# Nanobody edits against a lysozyme inhibitor LprI-like domain

The nanobody covered a largely helical, polar surface on a lysozyme inhibitor LprI-like N-terminal domain-containing protein from Gammaproteobacteria. All structures and effects on binding here were computed, and none was tested experimentally.

Target sequence: MMLKFVIYSALSFVISLVHASDMKMADNCTMSGSQADMTECAAQQHHKQKVILNNAFEEVLAIAKSKNQGFGPQIDNIQSSQNAWEQYAEQDCQLLMTWGGSIASMQYHLCMTEHYKQRQKSIQAYICHPALGPCTQ

Starting nanobody sequence: QVQLVESGGGLVQPGGSLRLSCAASGFTFSDYAMNWYRQVPGQGLEWVTSILNSGSTIYADSVKGRFTVSRDNPKSTVSLQMNSLKPEDTGVYYCMAMNERSITDKHWGQGTQVTVSS

Folding the sequences together gives this model.
Amino acid sequence: MMLKFVIYSALSFVISLVHASDMKMADNCTMSGSQADMTECAAQQHHKQKVILNNAFEEVLAIAKSKNQGFGPQIDNIQSSQNAWEQYAEQDCQLLMTWGGSIASMQYHLCMTEHYKQRQKSIQAYICHPALGPCTQ
Amino acid sequence: QVQLVESGGGLVQPGGSLRLSCAASGFTFSDYAMNWYRQVPGQGLEWVTSILNSGSTIYADSVKGRFTVSRDNPKSTVSLQMNSLKPEDTGVYYCMAMNERSITDKHWGQGTQVTVSS
Repeated sequence: MMLKFVIYSALSFVISLVHASDMKMADNCTMSGSQADMTECAAQQHHKQKVILNNAFEEVLAIAKSKNQGFGPQIDNIQSSQNAWEQYAEQDCQLLMTWGGSIASMQYHLCMTEHYKQRQKSIQAYICHPALGPCTQ
Repeated sequence: QVQLVESGGGLVQPGGSLRLSCAASGFTFSDYAMNWYRQVPGQGLEWVTSILNSGSTIYADSVKGRFTVSRDNPKSTVSLQMNSLKPEDTGVYYCMAMNERSITDKHWGQGTQVTVSS
């Protein structure tokens, strides 16, 4: 397990270095420098992804409200699903903090960022279903 | 109980400046990231900038270098300094508090009008 992680980490690091100028946050950060610098950059990426998901979730709620047919996902259930998912994601990423060390906070933020990215894709299922015809947005 | 009140909007000529303020009450301000959004006429709601509870800032590409967000936790306020204003910056500006751990725990202000016009 550790040898496989080391190998994959090295490959990921090389890829990140090749795209360093393209991967810097438009705002203020790159995943480079001290551990404190990288942790802050990861926190900014995490928040940026939260903003992206919030905007997408508000659009899903608005579309679900306009298409309310009395069947399929209802607004309250969509909101409850989101709350349960976010609690799960938080707990899942907190497990990385239990290993400790100066890298722990950064790993937490990167973990949360990936959860938010995947959730952005998943919430489309609440307003897109074959029973409603073609999904266009 | 929770309130966010924006102020400082108005009419300004292109190239001018405005400073918006948002006063918060009814929650633990330091636990929230503060966000500015704007509603541009004929368009949807657009994210402008965020300031994390750590003080770290993030800007939309369209405002970077022209706008500066800051927060004063003891006073429970967030401010937006807007310089080099363009007609495209015209809109209603809203502050929004978002809990660092949950996007569903968020609060919106009422908005303040910014008009950039010759």

Residues are numbered sequentially along each chain, not by an antibody scheme. Each design was compared with the parent sequence, the best one up to that point.

## S50I

The binder's S50, in CDR2, lay against target H47 and hydrogen-bonded to it. The S50I design was predicted to underperform the parent sequence. It had no reliable modelled placement, perhaps because isoleucine added bulk and could not make the hydrogen bond.

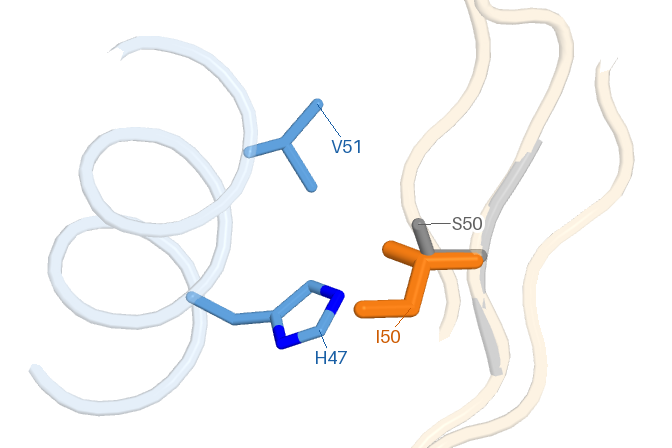
S50I overlaid on the parent's pose near target H47 and V51, with the old side chain gray, the new one orange and target residues blue. Each close-up shows one of several predicted models, with close polar atoms joined by dashes; some don't hold up in repeat predictions, and the text doesn't count them.

## L52Y and S102I

The binder's L52, in CDR2, rested against target A43 and H47, while its S102, in CDR3, hydrogen-bonded to target E86. Together, the edits greatly weakened predicted binding. No dependable pose emerged. Crowding by tyrosine or loss of the serine hydroxyl could have been responsible.

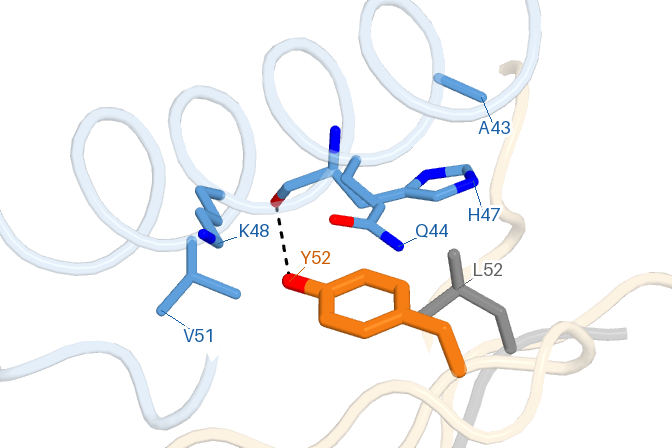
L52Y beside target A43, Q44, H47, K48 and V51.

## Y59K

Y59, in the binder's CDR2, had no consistent target contact. Compared with the parent sequence, Y59K showed essentially no change in predicted affinity and was not kept. K59 made a backbone-to-backbone hydrogen bond with target A26, which needs no particular side chain.

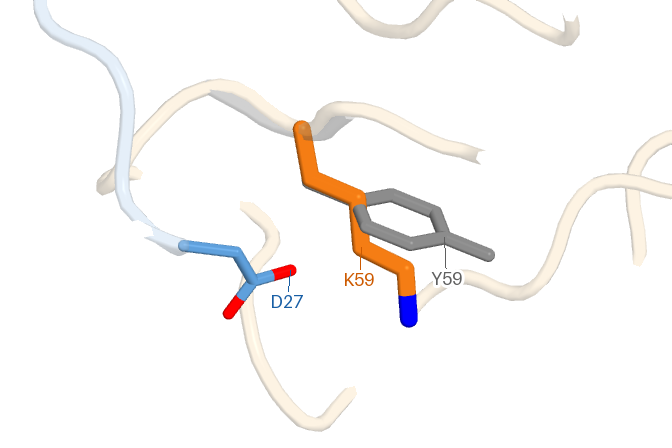
Y59K near target D27, with the old binder overlaid on the new pose.

## N99G

The binder's N99, in CDR3, only grazed target K50. The N99G design outperformed the parent sequence in the predictions and replaced it. The G99 backbone hydrogen-bonded to K50, and binder I103 gained contact with target Q82. Glycine's flexibility may have let the loop settle closer to the target.

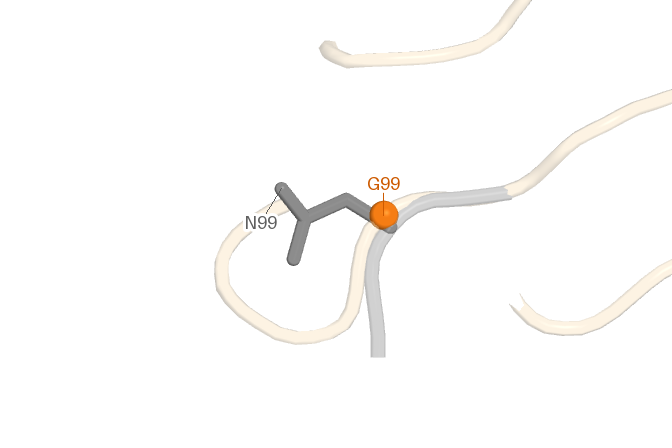
N99G, with the old binder overlaid on the new pose and no target residue close enough to draw.

## I103V

The binder's I103, in CDR3, touched target K50, L53, N54, F57 and Q82, and its backbone hydrogen-bonded to E86. Shortening it to valine strengthened predicted binding, and the edit was carried forward. V103 kept the backbone bond and sat against Q82, N83 and E86. Binder R101 and S102 gained contacts with target Q87 and K50, respectively, while T104 lost contacts. The loop seemed to have reseated, though this exchange did not clearly explain the gain.

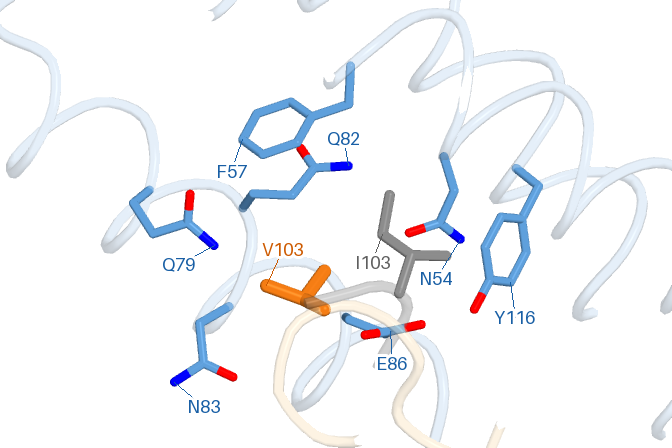
I103V among target N54, F57, Q82, N83 and E86.

## L52K and R101Q

Binder L52 touched target A43 and H47, and R101, in CDR3, touched target Q87 and formed a salt bridge with E90. The doubly edited binder showed a large loss of predicted affinity. It could not be placed reliably. The pair put a charge at a nonpolar contact and removed a salt bridge, and either might have mattered.

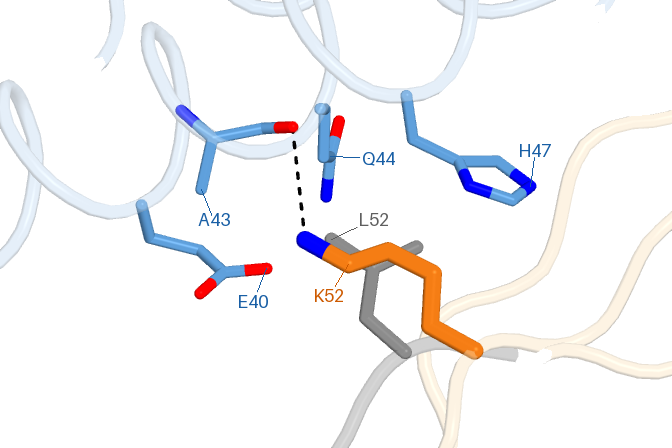
L52K near target E40, A43, Q44 and H47.

## L52A

This edit trimmed the binder leucine that spanned target A43 and H47. The design was predicted to underperform the parent sequence. A52 touched only H47, the pose shifted, and binder N35 and S50 lost their hydrogen bonds to H47, as did S54 to target E40. Leucine's bulk probably held these polar neighbors in register.

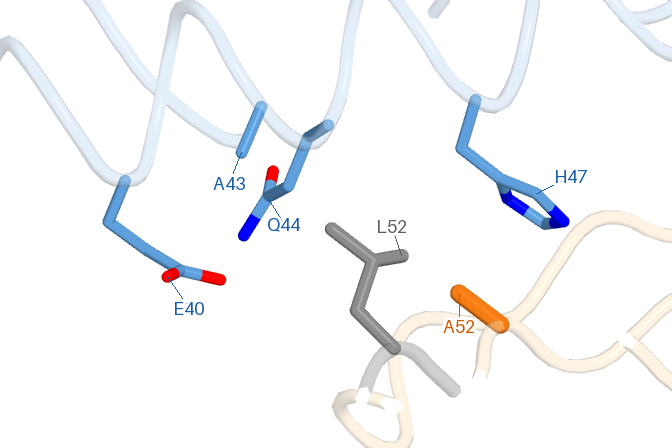
L52A facing target E40, A43, Q44 and H47.

## Y59R and M98N

In this parent sequence, the backbone of binder Y59 hydrogen-bonded to target A26, and M98, in CDR3, lay against target K50. The two edits weakened modelled binding. R59 kept the backbone bond and added a salt bridge to target D27, but N98 hardly reached K50, and binder T57, D61 and K64 lost hydrogen bonds to the target's A26–N28 loop. The new salt bridge apparently did not offset the losses, and neither edit could be singled out.

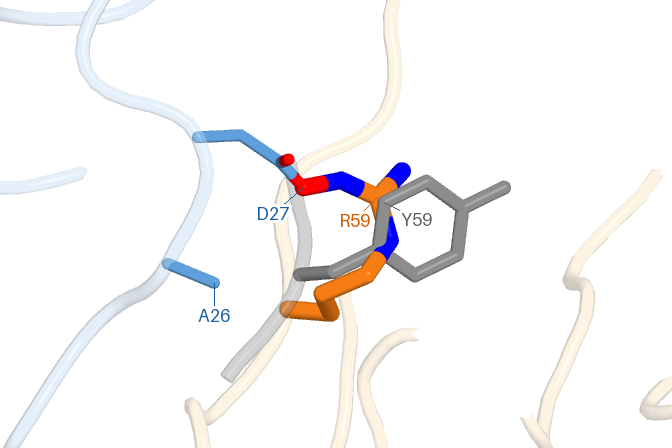
Y59R beside target A26 and D27.

## I58F

The binder's I58, in CDR2, nestled against target Q44, H47 and K48. With I58F, predicted affinity fell far below that of the parent sequence. F58 retained only K48, and the pose shifted, separating binder N35 from H47 and L52 from target A43. The rigid ring was probably too large for this spot.

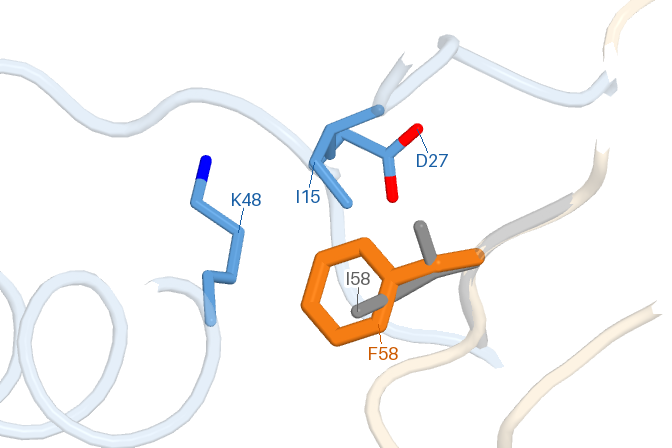
I58F with target I15, D27 and K48, the old binder overlaid on the new pose.

## L52Q

Glutamine replaced the binder leucine that covered target A43 and H47. The design was predicted to underperform the parent sequence by a wide margin. No trustworthy pose was found. Since glutamine is similar in size but polar, the result suggested that this patch needed hydrophobic character as well as bulk.

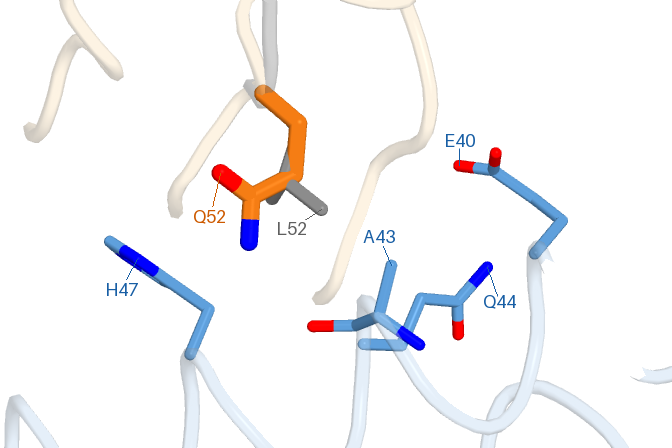
L52Q overlaid on the parent's pose near target E40, A43, Q44 and H47.

## E100M

The binder's E100, in CDR3, made a salt bridge and a backbone hydrogen bond with target K50 and hydrogen-bonded to Y108, although it lay near the like-charged E90. E100M sharply weakened predicted binding. Of these interactions, methionine kept only the backbone bond. The carboxylate's partnerships were likely worth more than relief from repulsion.

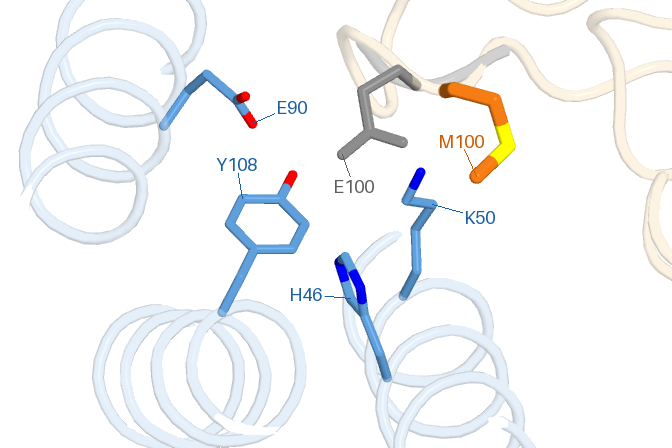
E100M among target H46, K50, E90 and Y108.

## R101L and S102G

Binder R101 touched target Q87 and paired with E90, while S102 touched target K50 and hydrogen-bonded to N54 and E86. The binder carrying both edits showed a gain in predicted affinity and became the parent sequence. L101 lay against Q87 and E90, G102 made only faint contacts, and binder V103 gained target L53 and N54. Closer packing may have outweighed the lost polar bonds, but neither edit was tested alone.

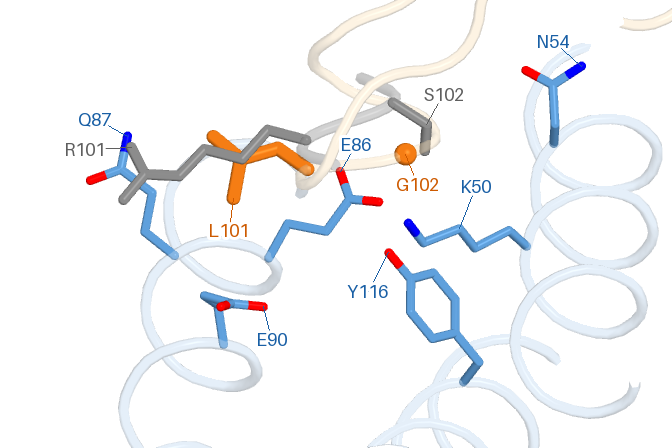
R101L and S102G beside target K50, N54, E86, Q87 and E90.

## S54T

The binder's S54, in CDR2, hydrogen-bonded to target E40. The S54T design roughly matched the parent sequence in the predictions and was not adopted. Threonine made the same bond, and its extra methyl group seemed to add nothing.

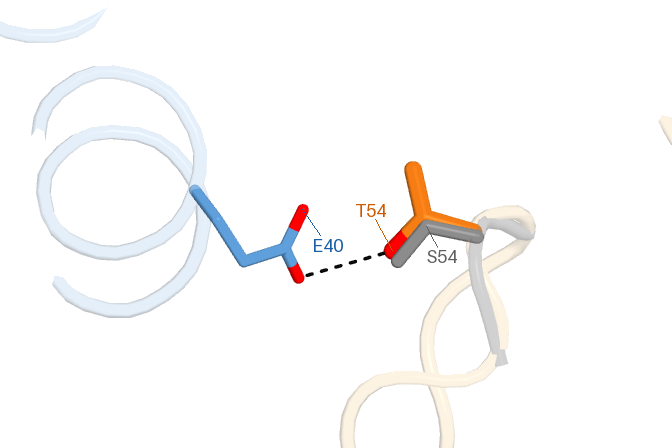
S54T next to target E40.

## N35Q

The binder's N35, in CDR1, hydrogen-bonded to target H47. Lengthening it to glutamine greatly weakened predicted binding. Q35 still bonded to H47, so the contacts did not explain the drop, though the longer side chain may have been strained.

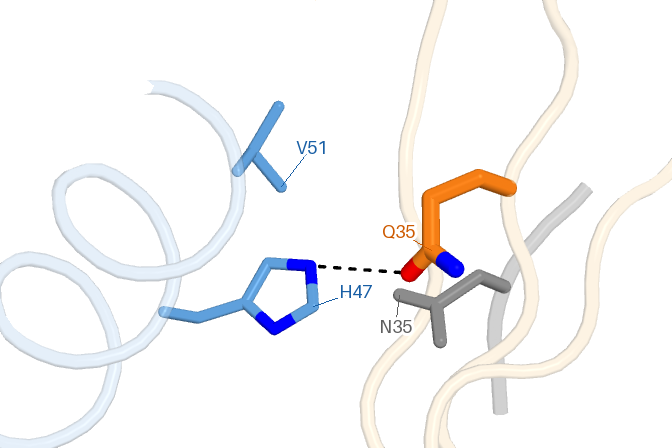
N35Q near target H47 and V51.

## Y59K and K106Y

Binder Y59 made its backbone bond to target A26, and K106, in CDR3, hydrogen-bonded to target N54 and formed a salt bridge with E58. Against the parent sequence, this pair brought a large loss of computed affinity. K59 only brushed the target loop, and Y106 made just a hydrogen bond to E58. Y59K alone had been neutral in an earlier parent, which pointed to K106Y without proving it responsible.

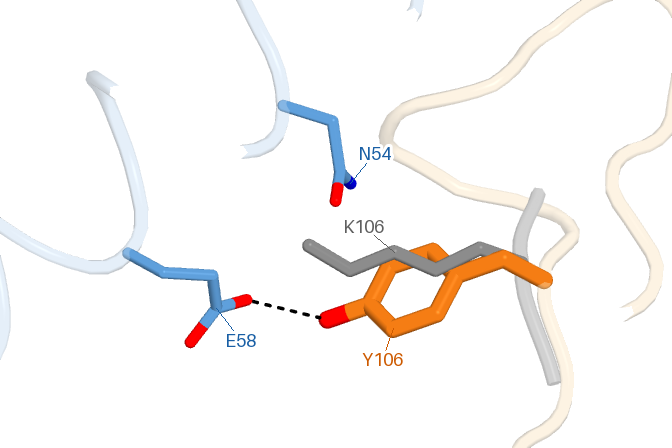
K106Y facing target N54 and E58.

## I58L

Binder I58 now contacted target Q44 and K48. The I58L design was predicted to perform about as well as the parent sequence, which was retained. L58 kept Q44 and traded K48 for target M25. An aliphatic side chain of equal size apparently fitted where phenylalanine had not.

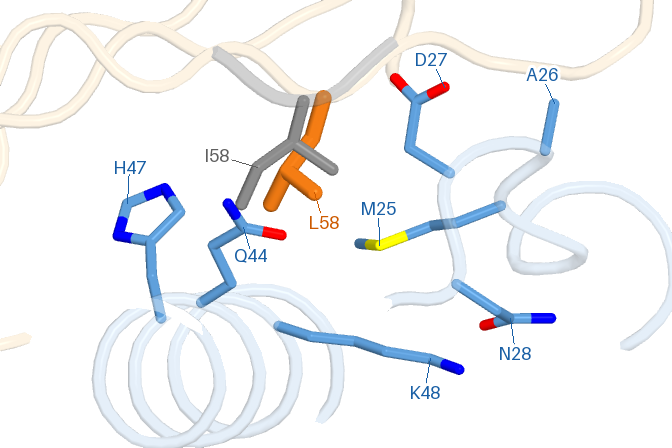
I58L among target M25, D27, Q44, H47 and K48.

## V103Y

Binder V103 lay against target L53, N54, F57 and Q82, with a backbone hydrogen bond to E86. V103Y left predicted binding about the same and was not kept. Y103 held that bond and touched F57, Q82 and N83, while binder Y37 lost its hydrogen bond to target N55. Since tyrosine matched valine and isoleucine had trailed it, size alone could not explain this position.

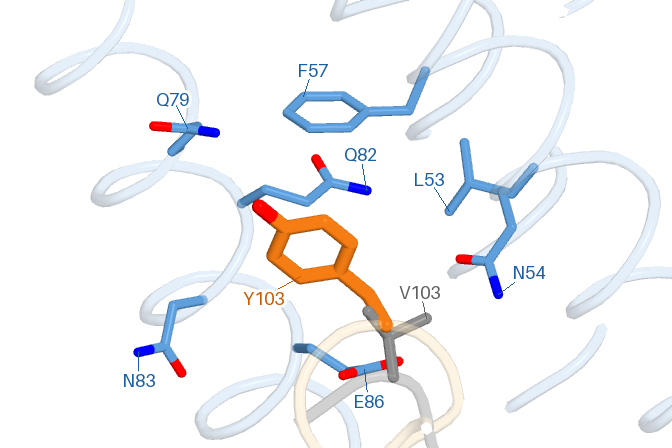
V103Y among target L53, N54, F57, Q82, N83 and E86.

## The resulting design

The best design carried N99G, R101L, S102G and I103V, all in CDR3. It was predicted to bind far better than the starting nanobody, and its interface was modelled with confidence.

Final sequence: QVQLVESGGGLVQPGGSLRLSCAASGFTFSDYAMNWYRQVPGQGLEWVTSILNSGSTIYADSVKGRFTVSRDNPKSTVSLQMNSLKPEDTGVYYCMAMGELGVTDKHWGQGTQVTVSS

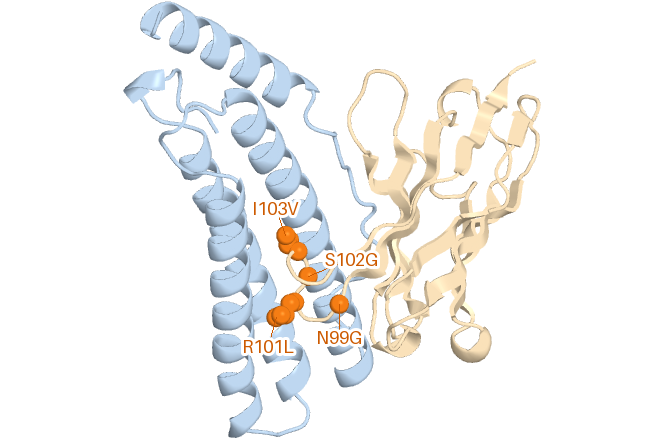
The final complex, with the target pale blue, the binder pale orange and the side chains that differ from the start as orange spheres.

## What the predictions favored

Around target A43, Q44, H47 and K48, the predictions favored a close fit: binder N35 and S50 as short hydrogen-bonding partners for H47, leucine at 52, and isoleucine or leucine at 58. Serine or threonine at binder 54 served target E40 equally well. Edits to avoid were larger side chains at 35 and 50, a small or polar one at 52, and phenylalanine at 58.

In CDR3, they favored glycine at 99, L101 together with G102, and valine or tyrosine at 103, with backbone hydrogen bonds to target K50 and E86. Binder E100, near target K50, was worth keeping, and probably so was K106, opposite E58. Hydrogen bonds and salt bridges alone were a poor guide: one design added a salt bridge and fell behind, while another gave one up and improved.